The target is a PAS domain S-box protein from Actinomycetes, and the sequence used here may represent a single domain of it.

Target sequence: MTTSHATAIAELAEHLKPVLEESPDGVYLWLDEQNKVCNQRLAKMFGYDVDEWEAIDDFASTLIADESRAQYVWNYQNHVGRLQYPVTFRFRGKRKDGSTFAAETDMIPLTYRGHVVAYHFVRRVGE

Starting binder sequence: MEKWEEKLEELIPIFDDEETAKNFLRFLKRSAERAASSSSSSSSEKYASQMLEVLEALIERLQ

A model of the two together, with the target as the first chain:
């Protein structure tokens, strides 16, 4: 019996809770549009509350600035979906208020109970 | 340190494979190293120092 996406992300987030709570970077886990988790630092970086961030339906168009969107999606599809190999890259994030900012992410594929989950450390970088 | 050692050791077996665990620990170490170099707060320095000692030992053990 396979674990549901919702159960898998909740269990993984609980295992990672000390890292989520203590990390100096923003942190998020992404399994799919309906099953994602972030720490408070990540949500604040994008101008959201955690509950708001976790409820976003269209991740790429909402959180990733237009000029970075194709690169961000390509990296996910290739590094998480195909290669199973981490990548670090810079992108422009989009805040809730519509402003954008320069950031860097470590996109790290994890496999938990048969689910492929993208784990991210995210930090702002100088402009 | 003893608190982070137990927490991090408990993470290793939850991943489906050893390479996934190694990659996670390597990037967790890189995150801690960045925090140490920035010196942005005492809590960031404490986090970094506790994490780095444990992570170096764990990564070496998993070679």
């Amino acid at each position: 019996m396979t674990t549901s996406h919702a159960t898998a992300i909740a269990e993984l987030a609980e295992h990672l809770k000390p890292v989520l709570e203590e990390s100096p970077d923003g942190v998020y886990l992404w399994l799919d549009e309906q099953n994602k988790v972030c720490n408070q630092r990540l949500a604040k970086m994008f101008g959201y509350d955690v509950d708001e961030w976790e409820a976003i339906d269209d991740f790429a168009s909402t959180l990733i600035a237009d000029e970075s969107r194709a690169q961000y999606v390509w990296n996910y599809q290739n590094h998480v979906g195909r290669l199973q190999y981490p990548v670090t890259f810079r992108f422009r994030g989009k805040r809730k208020d519509g402003s954008t900012f320069a950031a860097e992410t470590d996109m790290i594929p994890l496999t938990y109970r048969g689910h492929v989950v993208a784990y991210h450390f995210v930090r702002r970088v100088g402009e | 340190m003893e608190k982070w050692e137990e927490k991090l050791e408990e993470l290793i077996p939850i991943f489906d494979d050893e390479e996934t665990a190694k990659n996670f620990l390597r990037f967790l170490k890189r995150s801690a190293e960045r925090a140490a170099s920035s010196s942005s707060s005492s809590s960031s320095e404490k986090y970094a120092s506790q994490m780095l000692e444990v992570l170096e030992a764990l990564i070496e053990r998993l070679q």

The site on the target spans a helix bearing His15, Leu16 and Val19, the loop containing Pro24 and Asp25, and strands bearing Ile108, Leu110, Tyr119 and Phe121. It extends past Thr111 to a loop at Arg113 and Gly114. The binder is a 63-residue minibinder with three helices.

All structures and binding effects described here, however plausible, are computed predictions rather than measurements. Each variant makes one edit to the working design, the best binder so far, and is compared with it.

## Asp16→Glu

Asp16, in the loop after the binder's first helix, pairs backbone to backbone with target Thr111, rests against Thr111 and Tyr112, and hydrogen-bonds to the backbone of Arg113 and Gly114. With Asp16→Glu, the binder is predicted to hold the target less firmly. Glutamate retains only the packing against Thr111. Its extra methylene probably carries the carboxylate beyond the backbone groups that aspartate reaches.

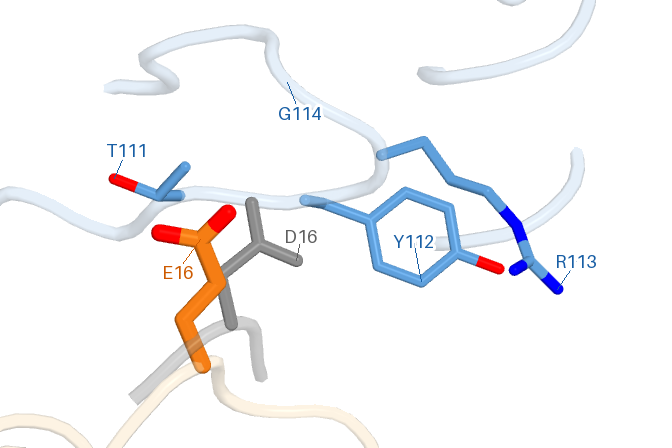
Asp16→Glu, with the old side chain in gray, the new one in orange, and target Thr111, Tyr112, Arg113 and Gly114 in blue. In every panel, a dashed line is a polar contact in that particular model; the text goes by what most predictions agree on, which may be fewer bonds.

## Asp16→Phe

Asp16→Phe puts an aromatic ring in place of the same hydrogen-bonding aspartate. This variant's predicted affinity is far lower than that of the working design. The ring cannot be placed with confidence, but its inability to replace the carboxylate's hydrogen bonds is a likely cause.

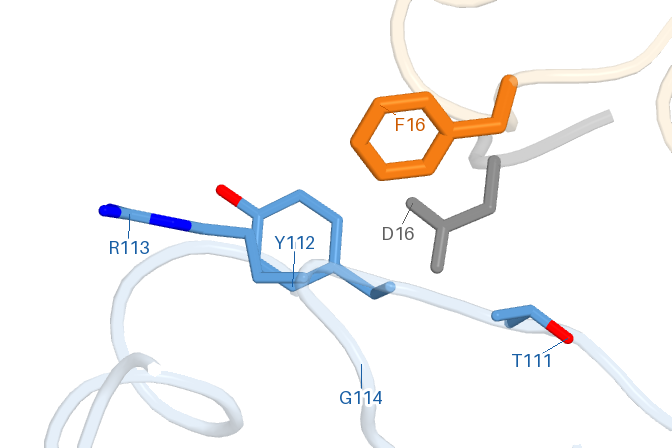
Asp16→Phe beside target Thr111 through Gly114.

## Ala35→Arg

Ala35→Arg enlarges a small residue of the binder's second helix that touches target Pro24. Under this edit, the interface is expected to become much weaker. Arginine still meets Pro24, but binder Tyr47 loses that proline and binder Trp4 loses target Val19. The bulky side chain may nudge this end of the binder out of position.

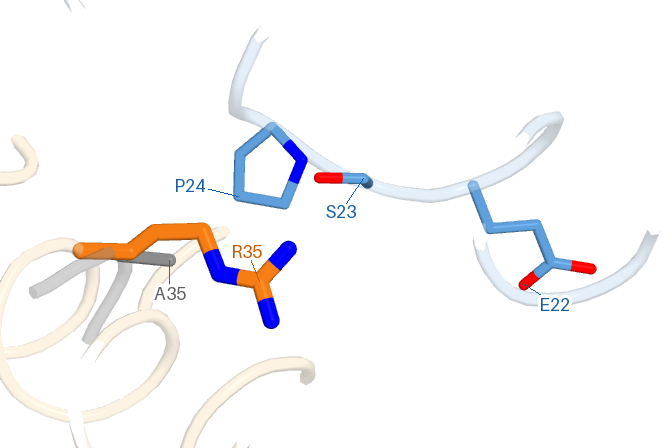
Ala35→Arg near target Glu22, Ser23 and Pro24.

## Asp17→Trp

Asp17→Trp alters a binder loop residue that only grazes target Thr111. The computed verdict is that the edit strongly destabilizes binding. The tryptophan's position is uncertain, so the contacts do not explain the loss.

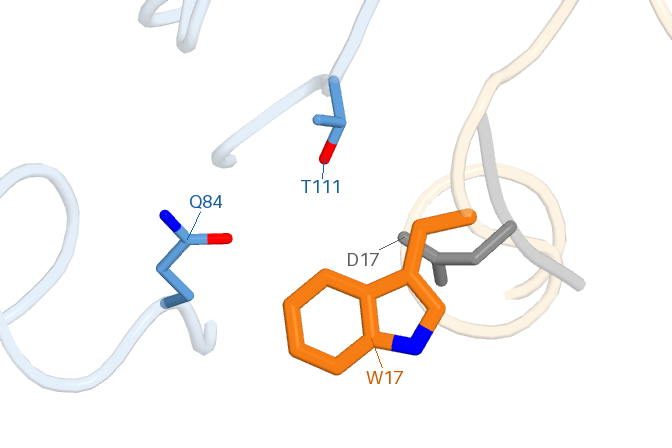
Asp17→Trp with target Gln84 and Thr111.

## Phe27→Ile

Phe27, on the binder's second helix, lies across target Pro86, Asp106, Ile108 and Phe121. With Phe27→Ile, the modelled binder grips the target less firmly. Isoleucine reaches only Ile108 and Phe121. Farther away, binder Phe15 leaves target Leu110, and binder Asp16 loses its backbone pairing with Thr111 and its bond to Gly114, though it gains a different hydrogen bond to Thr111. The broad ring seems to help seat the binder as a whole.

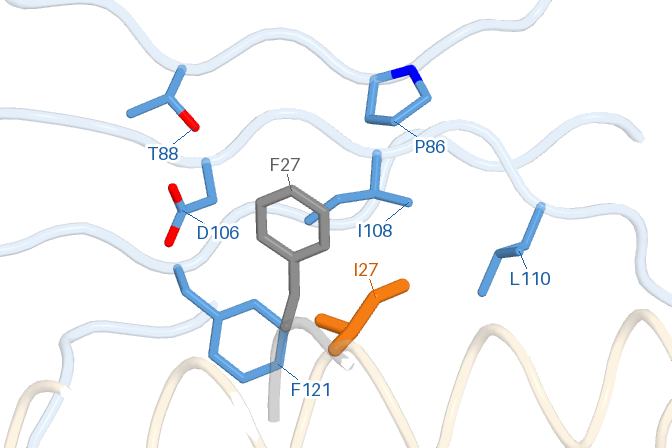
Phe27→Ile among target Pro86, Asp106, Ile108 and Phe121.

## Asp16→Asn

Asp16→Asn keeps the size but removes the charge of the side chain bonded to the backbone of target Arg113 and Gly114. The variant's computed affinity falls far below the working design's. Asparagine merely rests on Thr111, and a new salt bridge from binder Arg34 to target Asp25 does not compensate. Taken with the glutamate variant, this suggests that both length and charge matter here.

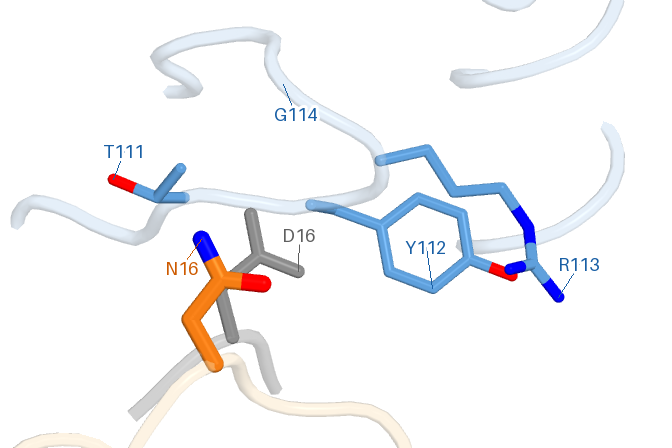
Asp16→Asn beside target Thr111 through Gly114.

## Asn23→Tyr

Asn23→Tyr replaces a residue of the binder's second helix that leans on target Pro86. The interface is predicted to weaken. Tyrosine gives up Pro86 and only brushes target Tyr85 and Leu110. Binder Phe24 gains target Phe121, but binder Trp4 loses Val19, and Asp16 loses its backbone pairing with Thr111 and its bond to Gly114. The larger ring may shift how the binder sits.

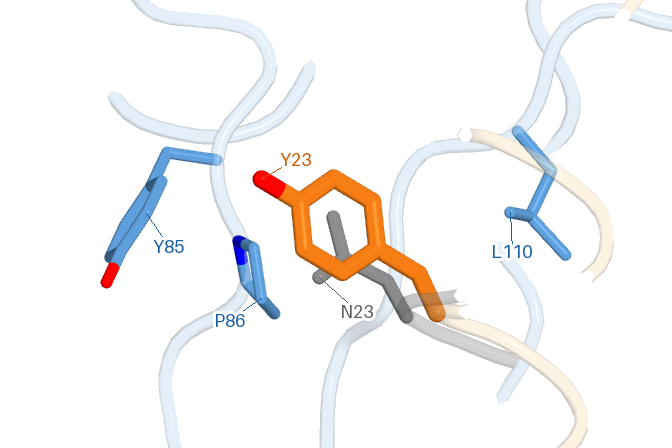
Asn23→Tyr with target Tyr85, Pro86 and Leu110.

## Thr20→Ser

Thr20→Ser removes a methyl group from a second-helix residue that contacts target Leu110. The prediction classes this edit as stabilizing for binding. Serine keeps the Leu110 contact and adds a hydrogen bond to the backbone of Thr111, while binder Asp16 now also packs against target Arg113. Without the methyl, the hydroxyl is presumably freer to face the target's strand. Ser20 enters the working design.

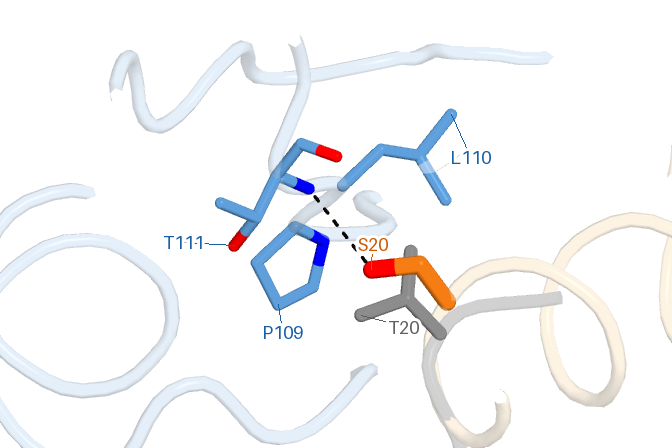
Thr20→Ser beside target Pro109, Leu110 and Thr111.

## Phe15→Leu

Phe15, in the binder's loop, also lies against target Leu110. With Phe15→Leu, the binder is expected to hold the target far less firmly. Leucine contacts target Tyr112 instead, and binder Ser20 loses its hydrogen bond to Thr111. Salt bridges appear from binder Lys7 to target Glu14 and from binder Arg34 to target Asp25, but they apparently cannot replace a ring that braces this region against Leu110.

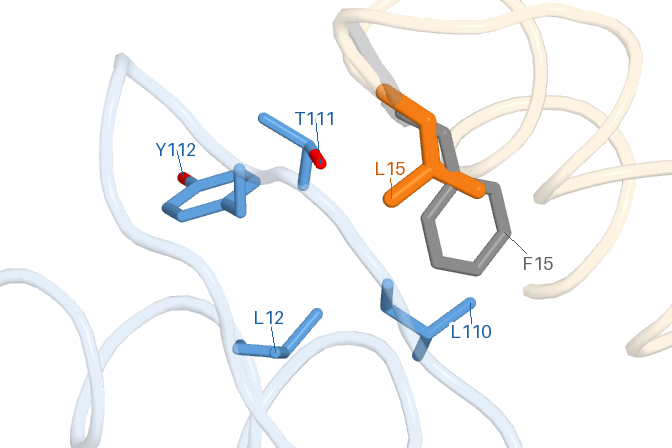
Phe15→Leu among target Leu12, Leu110, Thr111 and Tyr112.

## Phe24→Tyr

Phe24→Tyr adds a hydroxyl to a second-helix ring nestled among target Leu16, Leu110 and Tyr119. Compared with the working design, the variant has much lower predicted affinity. The ring keeps the same neighbours, so contacts alone do not account for this. One possibility is the cost of burying a polar group in largely nonpolar surroundings.

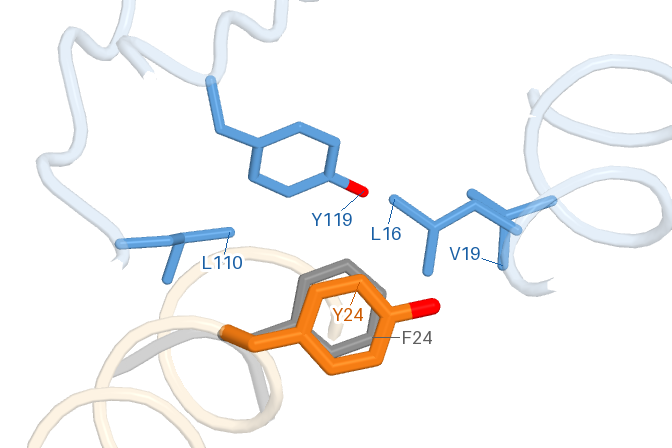
Phe24→Tyr among target Leu16, Val19, Leu110 and Tyr119.

## Arg34→Leu

Arg34, on the binder's second helix, forms a salt bridge with target Asp106 but also lies against the similarly charged Arg123. Under Arg34→Leu, the modelled interface becomes stronger. Leucine keeps the packing against Arg123, and binder Arg30 now forms salt bridges with target Glu104 and Asp106, although it too comes near Arg123. The gain probably reflects relief of repulsion at position 34, with a neighbour taking over the charge pairing. Leu34 joins Ser20 in the working design.

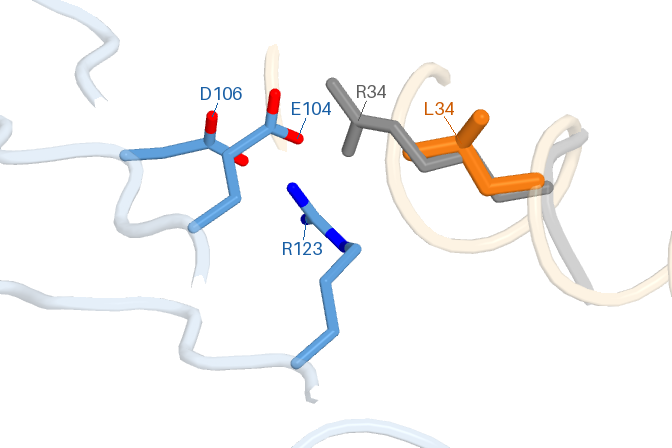
Arg34→Leu with target Glu104, Asp106 and Arg123.

## Lys7→Leu

Lys7→Leu changes a residue of the binder's first helix that rests on target Pro18. The computed effect on binding is roughly neutral. Leucine touches the same proline, and binder Lys3 gains a salt bridge with target Glu22. The hydrocarbon portion of either side chain seems adequate for Pro18, and the working design keeps Lys7.

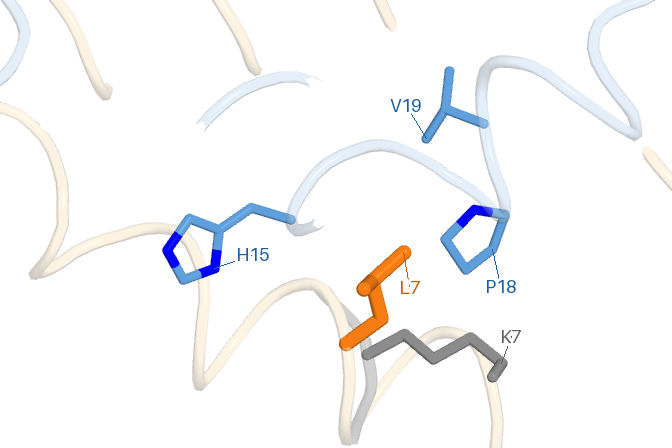
Lys7→Leu near target His15, Pro18 and Val19.

## Tyr47→Glu

Tyr47, on the binder's third helix, lies against target Glu22 and Pro24. With Tyr47→Glu, the predicted hold on the target loosens. That packing disappears, the new carboxylate sits near Glu22, and binder Trp4 loses target Val19. Lost packing and charge repulsion probably both contribute.

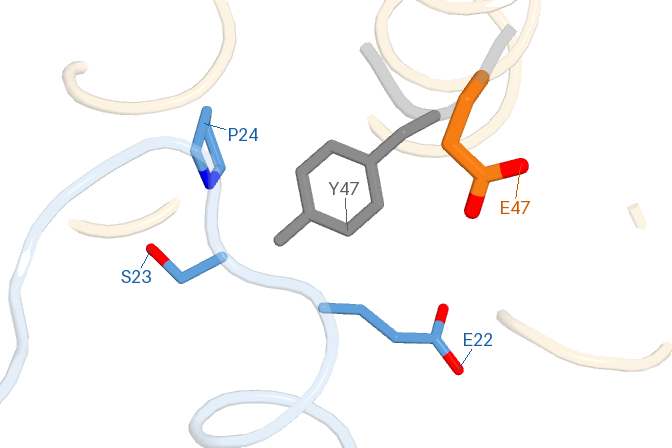
Tyr47→Glu beside target Glu22, Ser23 and Pro24.

## Asp17→Met

Asp17→Met puts a flexible, nonpolar side chain at the loop position that skims target Thr111. The variant's expected affinity is about the same as the working design's, so Asp17 stays. Methionine likewise makes only glancing contact with Thr111. The charge here thus appears dispensable, and tryptophan's penalty may have come from its bulk or rigidity.

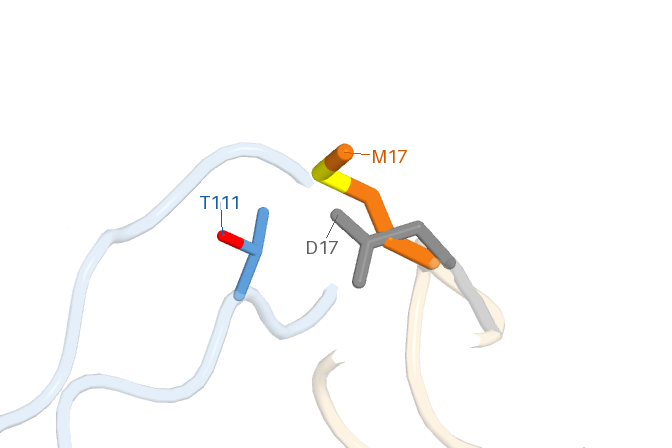
Asp17→Met beside target Thr111.

## Ser20→Phe

Ser20→Phe replaces the serine that touches target Leu110 and bonds to the backbone of Thr111. Under this edit, the computed interface becomes weaker. The ring packs against target Leu83, Leu110 and Thr111, but the hydrogen bond is gone. A well-placed hydroxyl seems worth more here than added nonpolar surface.

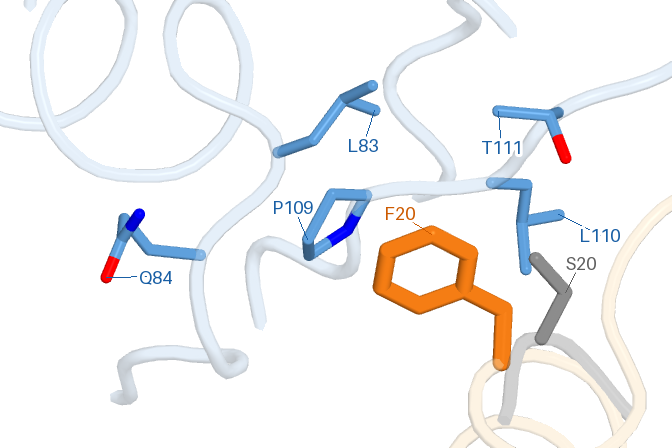
Ser20→Phe with target Leu83, Leu110 and Thr111.

## Ser31→Val

Ser31→Val alters a second-helix residue that hydrogen-bonds to target Asp25 and touches Phe121. The predicted verdict is a large destabilization of binding. Valine contacts target Pro24, Asp25 and Phe121 but offers no hydrogen bond. It probably crowds the Asp25 carboxylate while depriving it of a partner.

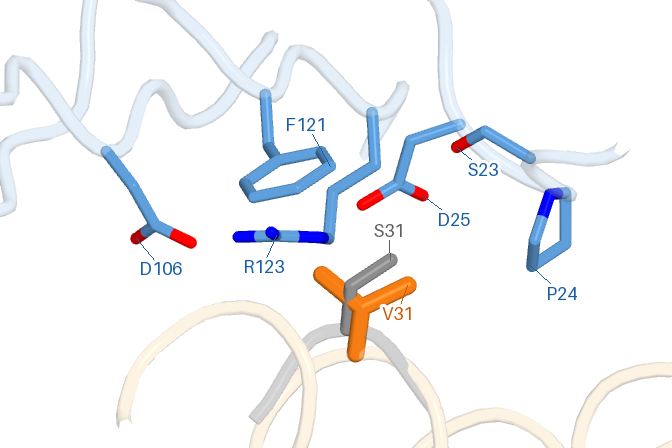
Ser31→Val among target Pro24, Asp25 and Phe121.

## What the target wants from a binder

The best design carries Thr20→Ser and Arg34→Leu, and it is predicted to bind far better than the starting design.

Final binder sequence: MEKWEEKLEELIPIFDDEESAKNFLRFLKRSAELAASSSSSSSSEKYASQMLEVLEALIERLQ

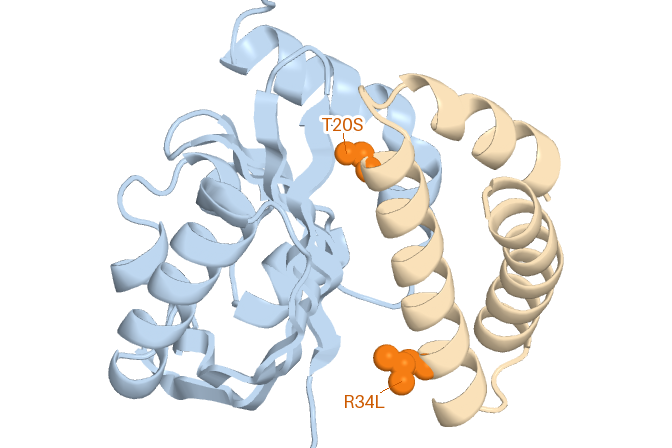
The whole final complex, with the target in pale blue, the binder in pale orange, and the changed side chains, Ser20 and Leu34, as orange spheres.

The predictions favor a core of binder phenylalanines: Phe15 against target Leu110, Phe24 among Leu16, Leu110 and Tyr119, and Phe27 across Pro86, Ile108 and Phe121. The smaller aliphatic replacements tried at positions 15 and 27 are disfavored, as is a hydroxyl on the ring at 24.

Around this core, they favor short polar side chains that make hydrogen bonds. Binder position 16 prefers aspartate for the backbone of target Arg113 and Gly114, position 20 serine for the backbone of Thr111, and position 31 serine for Asp25. Even close relatives of aspartate are poor substitutes at 16, and extra packing does not repay the lost hydrogen bond at 20 or 31.

Elsewhere, the predictions favor an uncharged leucine at binder position 34 beside target Arg123, with Arg30 pairing with the nearby acidic residues. Target Pro24 is best met by a small alanine at 35 and a tyrosine at 47. Binder positions 7 and 17 tolerate leucine and methionine, respectively, without clear gain. The changes to avoid include bulky substitutions such as tryptophan at 17, tyrosine at 23 and arginine at 35, and a negative charge at 47 facing target Glu22.